# Editing a minibinder against a PilT domain protein

The target is a PilT protein domain protein from Spirochaetia.

Target sequence: MKRILIDTNIILDYLMNRDPFFENSKKIIDLCVNNIIECYIAAHTITNLFYILRKYYSYSERKEIILELYKIFTIIPIDDKKINLVLIDKDCKDIEDGLQIECAKEYDLDYIVTRNTSDFFNSKIKAIEHNIFITLIE

Starting binder sequence: MSEEAERLAKQVLQEIRDIEEHGSPAIRLLMVLVPLARVDKEVARRLVEEFVKRNPRYRKKLEKFLQ

Predicted complex (target, then binder):
């Protein structure tokens, strides 16, 4: 069973029905729900989703939506060690992507599944596009 | 029914099909039902009633749309 970190953008594309990425993002989520793959997200993904959805959903509605997501994923915590590693890394261009990389490293995951592997170019954990990952599982 | 309600109802029906045919999670259904209920509460209620009759395990999760 593959153990993967799901990039925040995959979840956003799924939740917000964002074309052209929605269909592949939905397939990844369905694989998680059916226990075909073991799915992880970094803890800061939860707070990012809560913030982004605030323009469309009330506080209680956002809690309800995110509790449903919580049932699907294992949450990897963010601690000061991971934050420090990201901040001192001269190759890190985006702290949120850097924190996802450190979470995937800590749990020794098989892949980071994303729609744009260039965002993860320096990751020890291999990044793979969701469309390509789906072909590996089929 | 307004054009907006009709568009959202069509999306609700698609999400219901995904749950029933593919075992999809109810997350997307919730995301579309909330705005539909704001535009047309009665349409949302009827769609949820039909869905929970076929799928009783979802009644508690969706009961706020049945009121």
């Amino acid at each position: 069973m593959k153990r993967i970190l799901i990039d925040t953008n995959i979840i956003l594309d799924y939740l917000m029905n964002r074309d052209p990425f929605f269909e592949n993002s939905k397939k990844i989520i369905d694989l998680c729900v059916n226990n075909i793959i073991e799915c992880y997200i970094a803890a800061h993904t939860i707070t990012n989703l809560f913030y982004i959805l605030r323009k469309y959903y009330s506080y209680s509605e956002r809690k309800e939506i995110i509790l449903e997501l919580y049932k699907i994923f294992t949450i990897i915590p963010i601690d000061d060690k991971k934050i420090n590693l990201v901040l001192i890394d001269k190759d890190c261009k985006d702290i949120e992507d850097g924190l996802q990389i450190e979470c995937a490293k800590e749990y020794d995951l098989d892949y980071i599944v994303t729609r744009n592997t260039s965002d993860f170019f320096n990751s020890k954990i291999k990044a793979i596009e969701h469309n390509i990952f789906i072909t590996l599982i089929e | 029914m307004s054009e907006e309600a009709e568009r959202l109802a069509k999306q609700v029906l698609q999400e219901i099909r995904d749950i029933e045919e593919h075992g999809s999670p109810a997350i997307r259904l919730l995301m579309v039902l909330v705005p539909l209920a704001r535009v047309d509460k009665e349409v949302a209620r009827r769609l949820v009633e039909e869905f929970v009759k076929r799928n009783p395990r979802y009644r508690k999760k969706l009961e706020k749309f049945l009121q």

All structures here, and all judgments of whether an edit strengthens, weakens or preserves binding, are computed rather than measured.

## Step 1: P25S/R28Y

If P25S/R28Y is introduced, binding is predicted to weaken relative to the starting design, our first reference. The binder's loop residue P25 rests against target V33 and I72, while R28, in helix 2, lies against target Y14, L15 and F22 and hydrogen-bonds to the L15 backbone. The edited binder adopts a different pose, in which Y28 hydrogen-bonds to target E68 and S25 only grazes it. Neither edit can be blamed alone, and neither is kept.

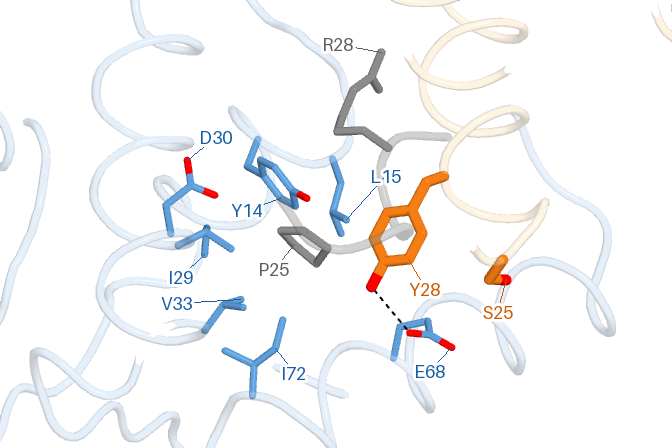
P25S/R28Y, with old side chains in gray, new ones in orange, and target residues including Y14, V33, E68 and I72 in blue. These views use one predicted model apiece and draw its polar contacts as dashes; the text counts only contacts that most of the models share.

## Step 2: L30D

The predicted effect of L30D on affinity is strongly detrimental. In binder helix 2, L30 leans on target E64. Aspartate puts a negative charge beside that glutamate, so repulsion is a likely cause. The disturbance also spreads: binder R28 loses its packing against target L15, as does binder K61 against target E68. The reference stands.

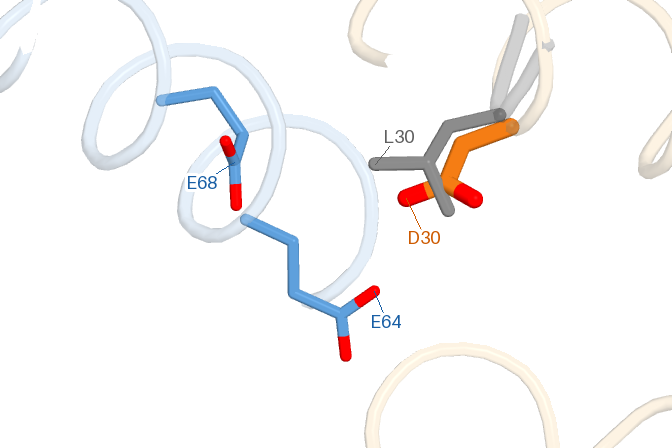
L30D beside target E64 and E68.

## Step 3: R28K/M31L

The sequence containing R28K/M31L is predicted to bind far more loosely and is set aside. In the reference, M31 of binder helix 2 nestles among target L15, Y57 and I65, close to the patch that binder R28 covers. The variant cannot be placed reliably, so its contacts are unknown. Both edits look conservative, but preserving charge and hydrophobicity does not preserve shape.

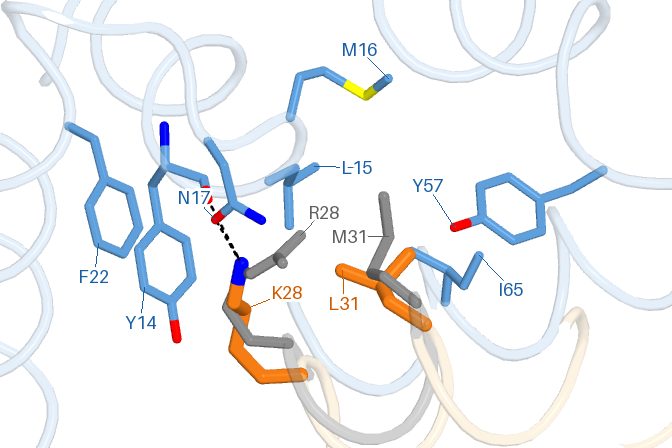
R28K/M31L with target Y14, L15, F22, Y57 and I65.

## Step 4: D18L/S24H

With D18L/S24H, the binder is predicted to rank far below the reference. Its helix 1 residue D18 forms a salt bridge with target K26, and its loop residue S24 hydrogen-bonds to target K26 and D30. L18 still touches the lysine but cannot pair with its charge, and H24 bonds only to the aspartate. Stripping target K26 of these polar partners plausibly explains the loss, though each edit's share is unknown. Both are dropped.

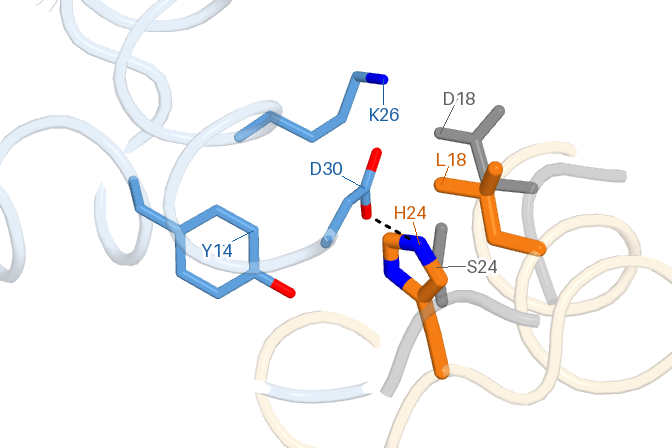
D18L/S24H with target Y14, K26 and D30.

## Step 5: L30R

If L30R is introduced, binding is expected to weaken. Arginine trades leucine's packing for salt bridges with target E64 and E68, which looks attractive. However, packing is lost between binder I27 and target Y14, and between binder K61 and target E68. Exposed salt bridges compete with water and may not repay that loss. The binder keeps L30.

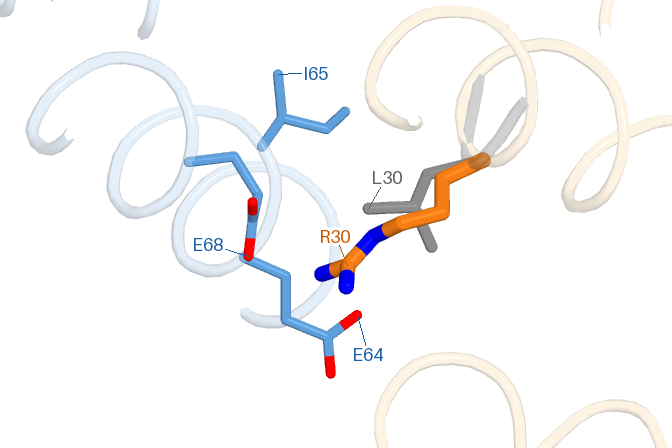
L30R near target E64, I65 and E68.

## Step 6: R28H

The computed effect of R28H on affinity is severely detrimental, and the edit is discarded. No dependable pose emerges, but this single edit shows that binder R28 matters in its own right. Histidine is shorter and mostly uncharged, so it probably cannot both cover target Y14 and F22 and reach the backbone of target L15.

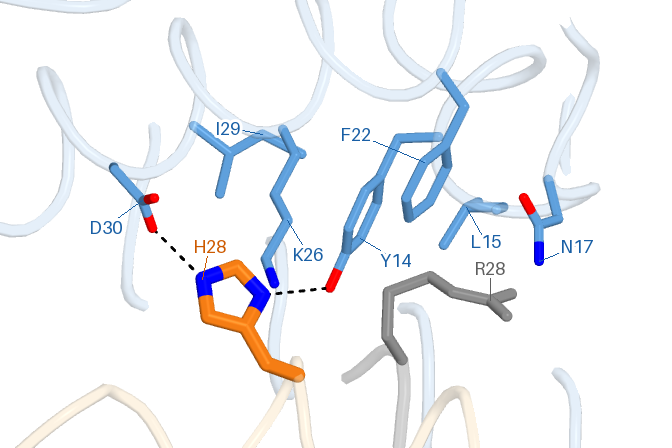
R28H with target Y14, L15, N17 and F22.

## Step 7: P25W/V34R

The sequence containing P25W/V34R is modelled as binding much more loosely. A bulky tryptophan replaces the binder proline next to target V33 and I72, and arginine replaces the helix 2 valine that meets target Y57 and E61. Crowding at either site is conceivable, but without a trustworthy pose the cause stays open. The reference is unchanged.

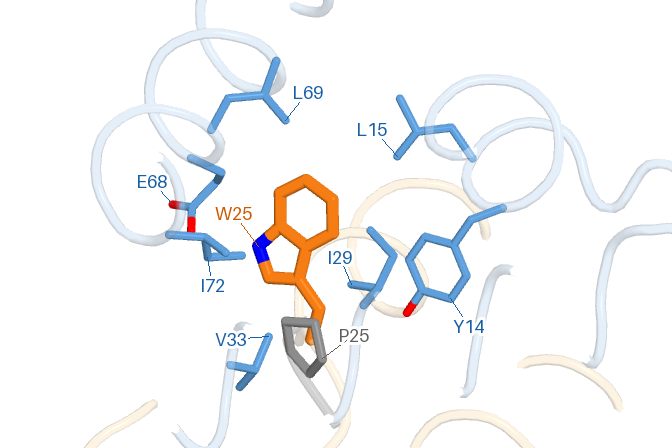
P25W among target Y14, V33, L69 and I72.

## Step 8: D18E/R28H

With D18E/R28H, the binder's predicted rank falls far below the reference, and again its placement is uncertain. R28H alone does comparable damage in step 6, so we learn little about whether a longer acid at binder position 18 could still pair with target K26. Neither edit is retained.

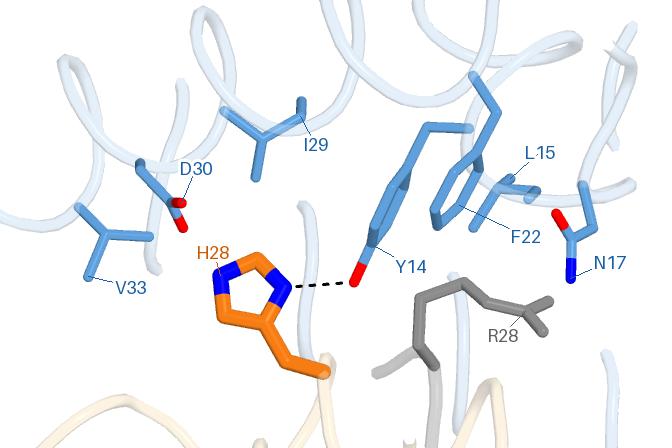
R28H near target Y14, L15, F22 and D30.

## Step 9: V34F/V39A

If V34F/V39A is introduced, binding is predicted to improve. Where binder V34 reaches target Y57 and E61, F34 also reaches target E64 and I65. The larger ring appears to suit this surface, since even glutamates offer nonpolar stems to lie against. Meanwhile, binder L30 loses its contact with target E64.

Binder position 39, also in helix 2, has no lasting target contact before or after. V34F is thus the likelier contributor, although it is not tested alone. Both edits enter the new reference.

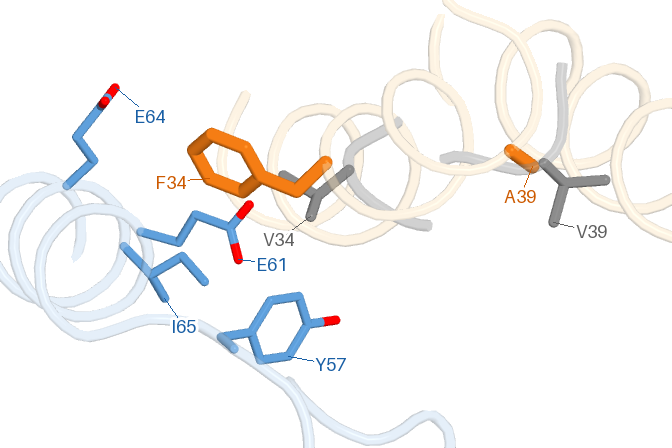
V34F/V39A with target Y57, E61, E64 and I65.

## Step 10: P25S

The predicted effect of P25S on affinity is beneficial, and it joins the reference. The binder's proline sits against target V33, whereas serine only brushes target Y14, D30, V33 and I72. The gains appear nearby: binder D18 settles against target K26, and binder S24 gains a hydrogen bond to target D30. A less constrained loop may let these neighbours seat better. This also points toward R28Y as the problem in step 1, although the background differs.

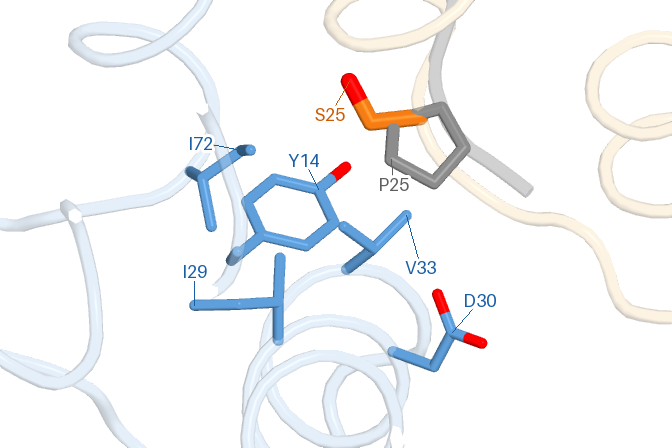
P25S with target Y14, D30, V33 and I72.

## Step 11: L30N/F34L

The sequence containing L30N/F34L is predicted to bind more loosely. Binder L34 keeps target Y57 and E61 but lacks the ring's reach to target E64 and I65. Binder L30 now rests on target E68 in the reference, while N30 merely skims target E64. Reduced packing at both sites is a reasonable explanation, and neither edit goes forward.

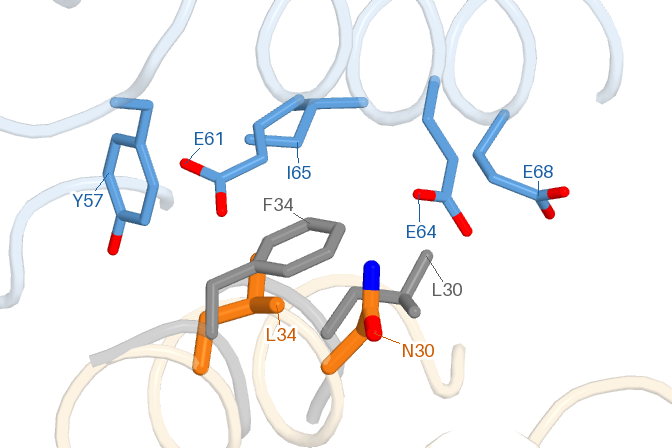
L30N/F34L with target Y57, E61, E64, I65 and E68.

## Step 12: R28F

With R28F, the binder is expected to rank far below the reference. Phenylalanine lies against target Y14, L15 and F22, and binder I27 even gains contacts. Yet the ring cannot donate arginine's hydrogen bond to the target L15 backbone, and binder D18 loses its packing against target K26. Nonpolar contact apparently cannot replace arginine's combination of reach, charge and hydrogen bonding, so R28 stays.

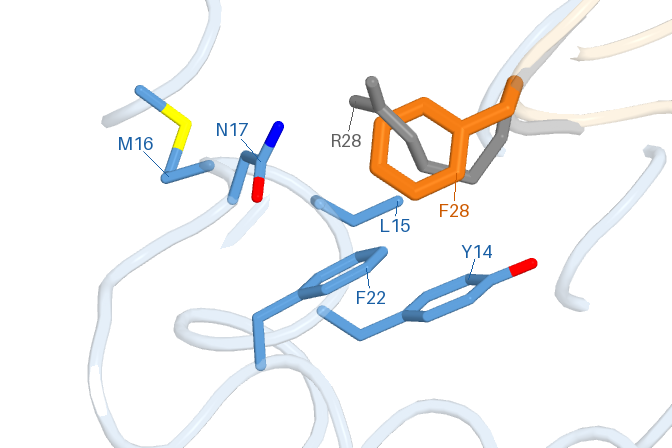
R28F against target Y14, L15 and F22.

## Step 13: L30E/F34Y

If L30E/F34Y is introduced, binding is predicted to weaken. Binder E30 replaces packing against target E68 with a like charge nearby, echoing step 2. Binder Y34 retains target Y57 and E61 but loses target E64 and I65, perhaps because its hydroxyl shifts the ring. Either edit could be responsible, and both are left behind.

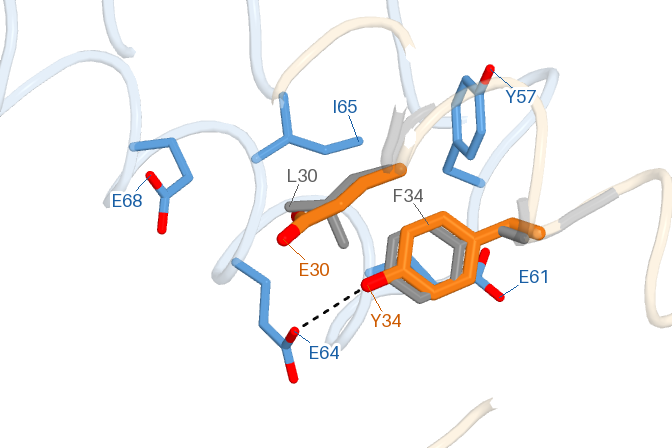
L30E/F34Y beside target Y57, E61, E64, I65 and E68.

## Step 14: R38K

Essentially no effect on affinity is expected from R38K. In binder helix 2, R38 forms a salt bridge with target E61 and a hydrogen bond to the backbone of target Y56. Lysine keeps only the salt bridge, suggesting that this hydrogen bond adds little. The reference retains R38.

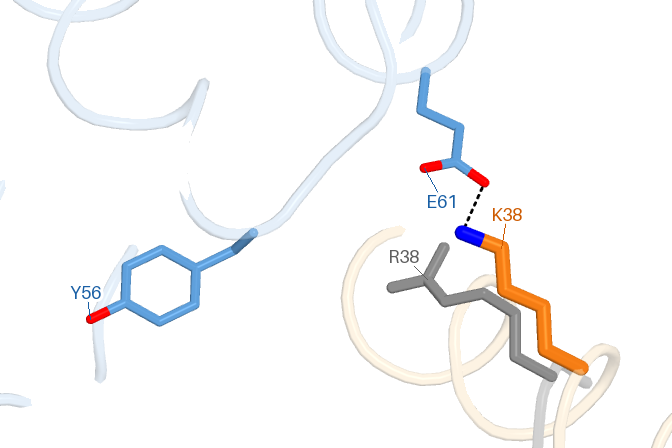
R38K with target Y56 and E61.

## Step 15: Q11E/H22G

The sequence containing Q11E/H22G is predicted to bind about as tightly as the reference. Both positions lie in binder helix 1. Q11 has no persistent partner and E11 only grazes target N17, while H22 and G22 alike just brush target N34. Such marginal contacts fit a neutral result, even though binder L30 slips off target E68. The edits are not adopted.

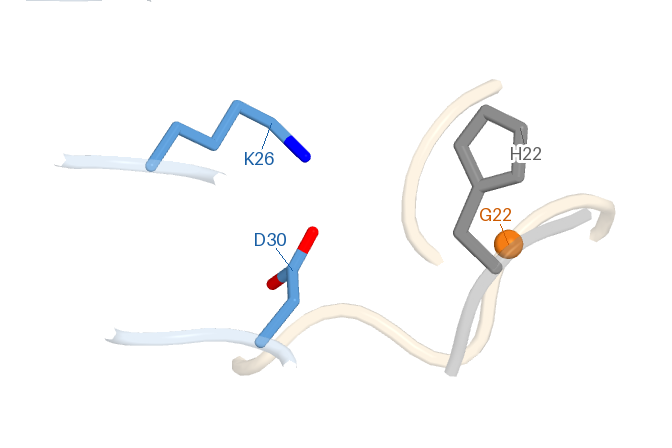
H22G near target K26 and D30.

## Step 16: H22L/P35Q

With H22L/P35Q, the binder is predicted to rank above the reference and replaces it. In binder helix 2, P35 hardly reaches target Y57, whereas Q35 lies against it and hydrogen-bonds to it. Removing a proline may also steady the helix. Binder L22 makes only light contact with target K26, D30 and N34.

Elsewhere, binder I27 gains target L15 and I65, and binder R28 gains target F22, while binder L30 leaves target E68. The contacts make P35Q the more evident explanation, but the edits are not separated.

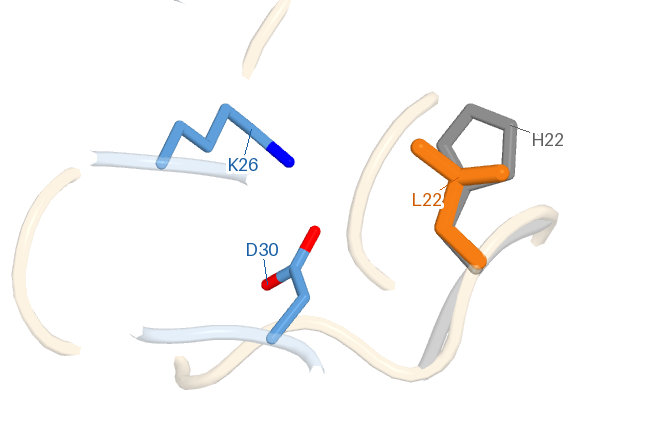
H22L near target K26 and D30.

## Step 17: S25G/I27L

If S25G/I27L is introduced, binding is expected to weaken. I27, in binder helix 2, fits among target Y14, L15, I65, E68 and L69. Leucine, the same size but differently branched, loses Y14. Binder G25 retains only a glancing contact with target V33, and binder R28 loses its hydrogen bond to the target L15 backbone. Altered branching or a floppier loop could be the cause. The reference holds.

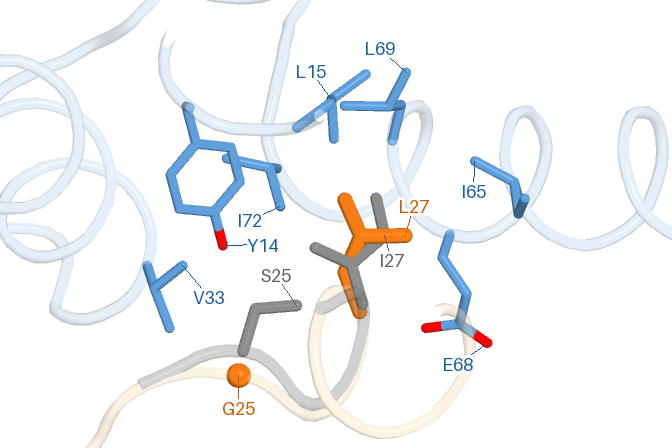
S25G/I27L with target Y14, L15, V33, I65 and L69.

## Step 18: M31Q

The predicted effect of M31Q on affinity is strongly detrimental. Glutamine keeps methionine's neighbours, target L15, Y57 and I65, and even adds a hydrogen bond to the L15 backbone. But binder R28 loses its own bond to that backbone, and binder I27 loses target L15 and I65. A polar amide is probably costly to bury here and may compete with the arginine. The binder keeps M31.

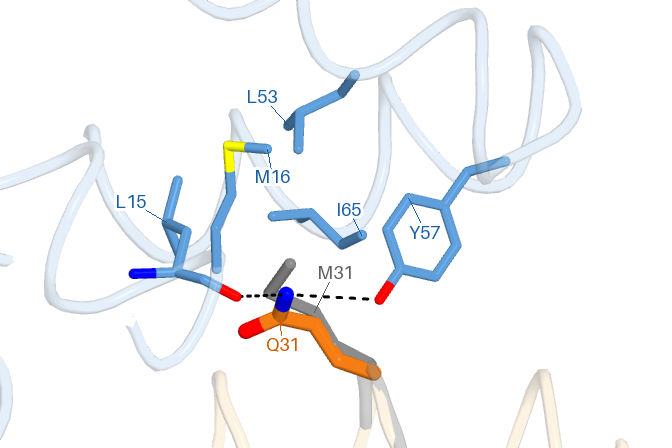
M31Q among target L15, M16, L53, Y57 and I65.

## The final design

The best design is the reference from step 16. It carries H22L/P25S/V34F/P35Q/V39A and is predicted to bind far better than the start, with a confidently modelled interface.

Final binder sequence: MSEEAERLAKQVLQEIRDIEELGSSAIRLLMVLFQLARADKEVARRLVEEFVKRNPRYRKKLEKFLQ

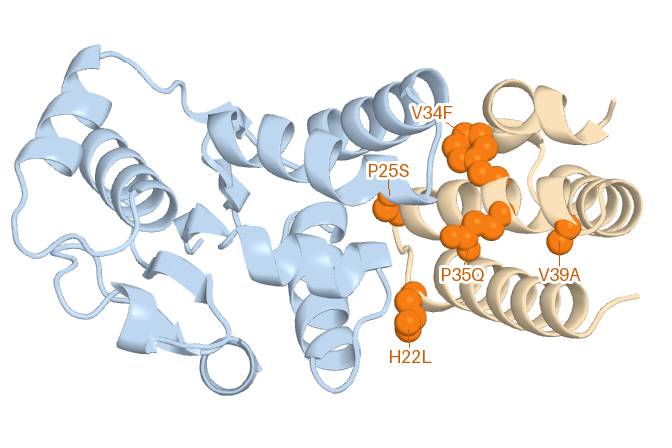
The whole final complex, with the target in pale blue, the binder in pale orange, and side chains that differ from the start as orange spheres.

## What this target wants from a binder

The predictions favor a closely fitted, largely nonpolar face on binder helix 2. Binder I27 and M31 cover the patch around target Y14, L15, Y57 and I65, and binder F34 extends the coverage toward target E61 and E64. Binder position 28 favors arginine, which combines packing with a hydrogen bond to the target L15 backbone. Every variant replacing it fares worse.

Around this core, the predictions favor polar partners: binder D18 and S24 for the site formed by target K26 and D30, binder Q35 for target Y57, and arginine or lysine at binder position 38 for target E61. Serine is preferred to proline at binder position 25. The preferences at binder positions 18, 24, 27, 34 and 35 rest on paired edits and are less certain.

The predictions argue against glutamine at binder position 31 and against replacing binder L30 with a charged residue. Acids there face target E64 or E68, and even arginine fares worse than leucine. On this surface, a new salt bridge or hydrogen bond appears worthwhile only when the core packing survives.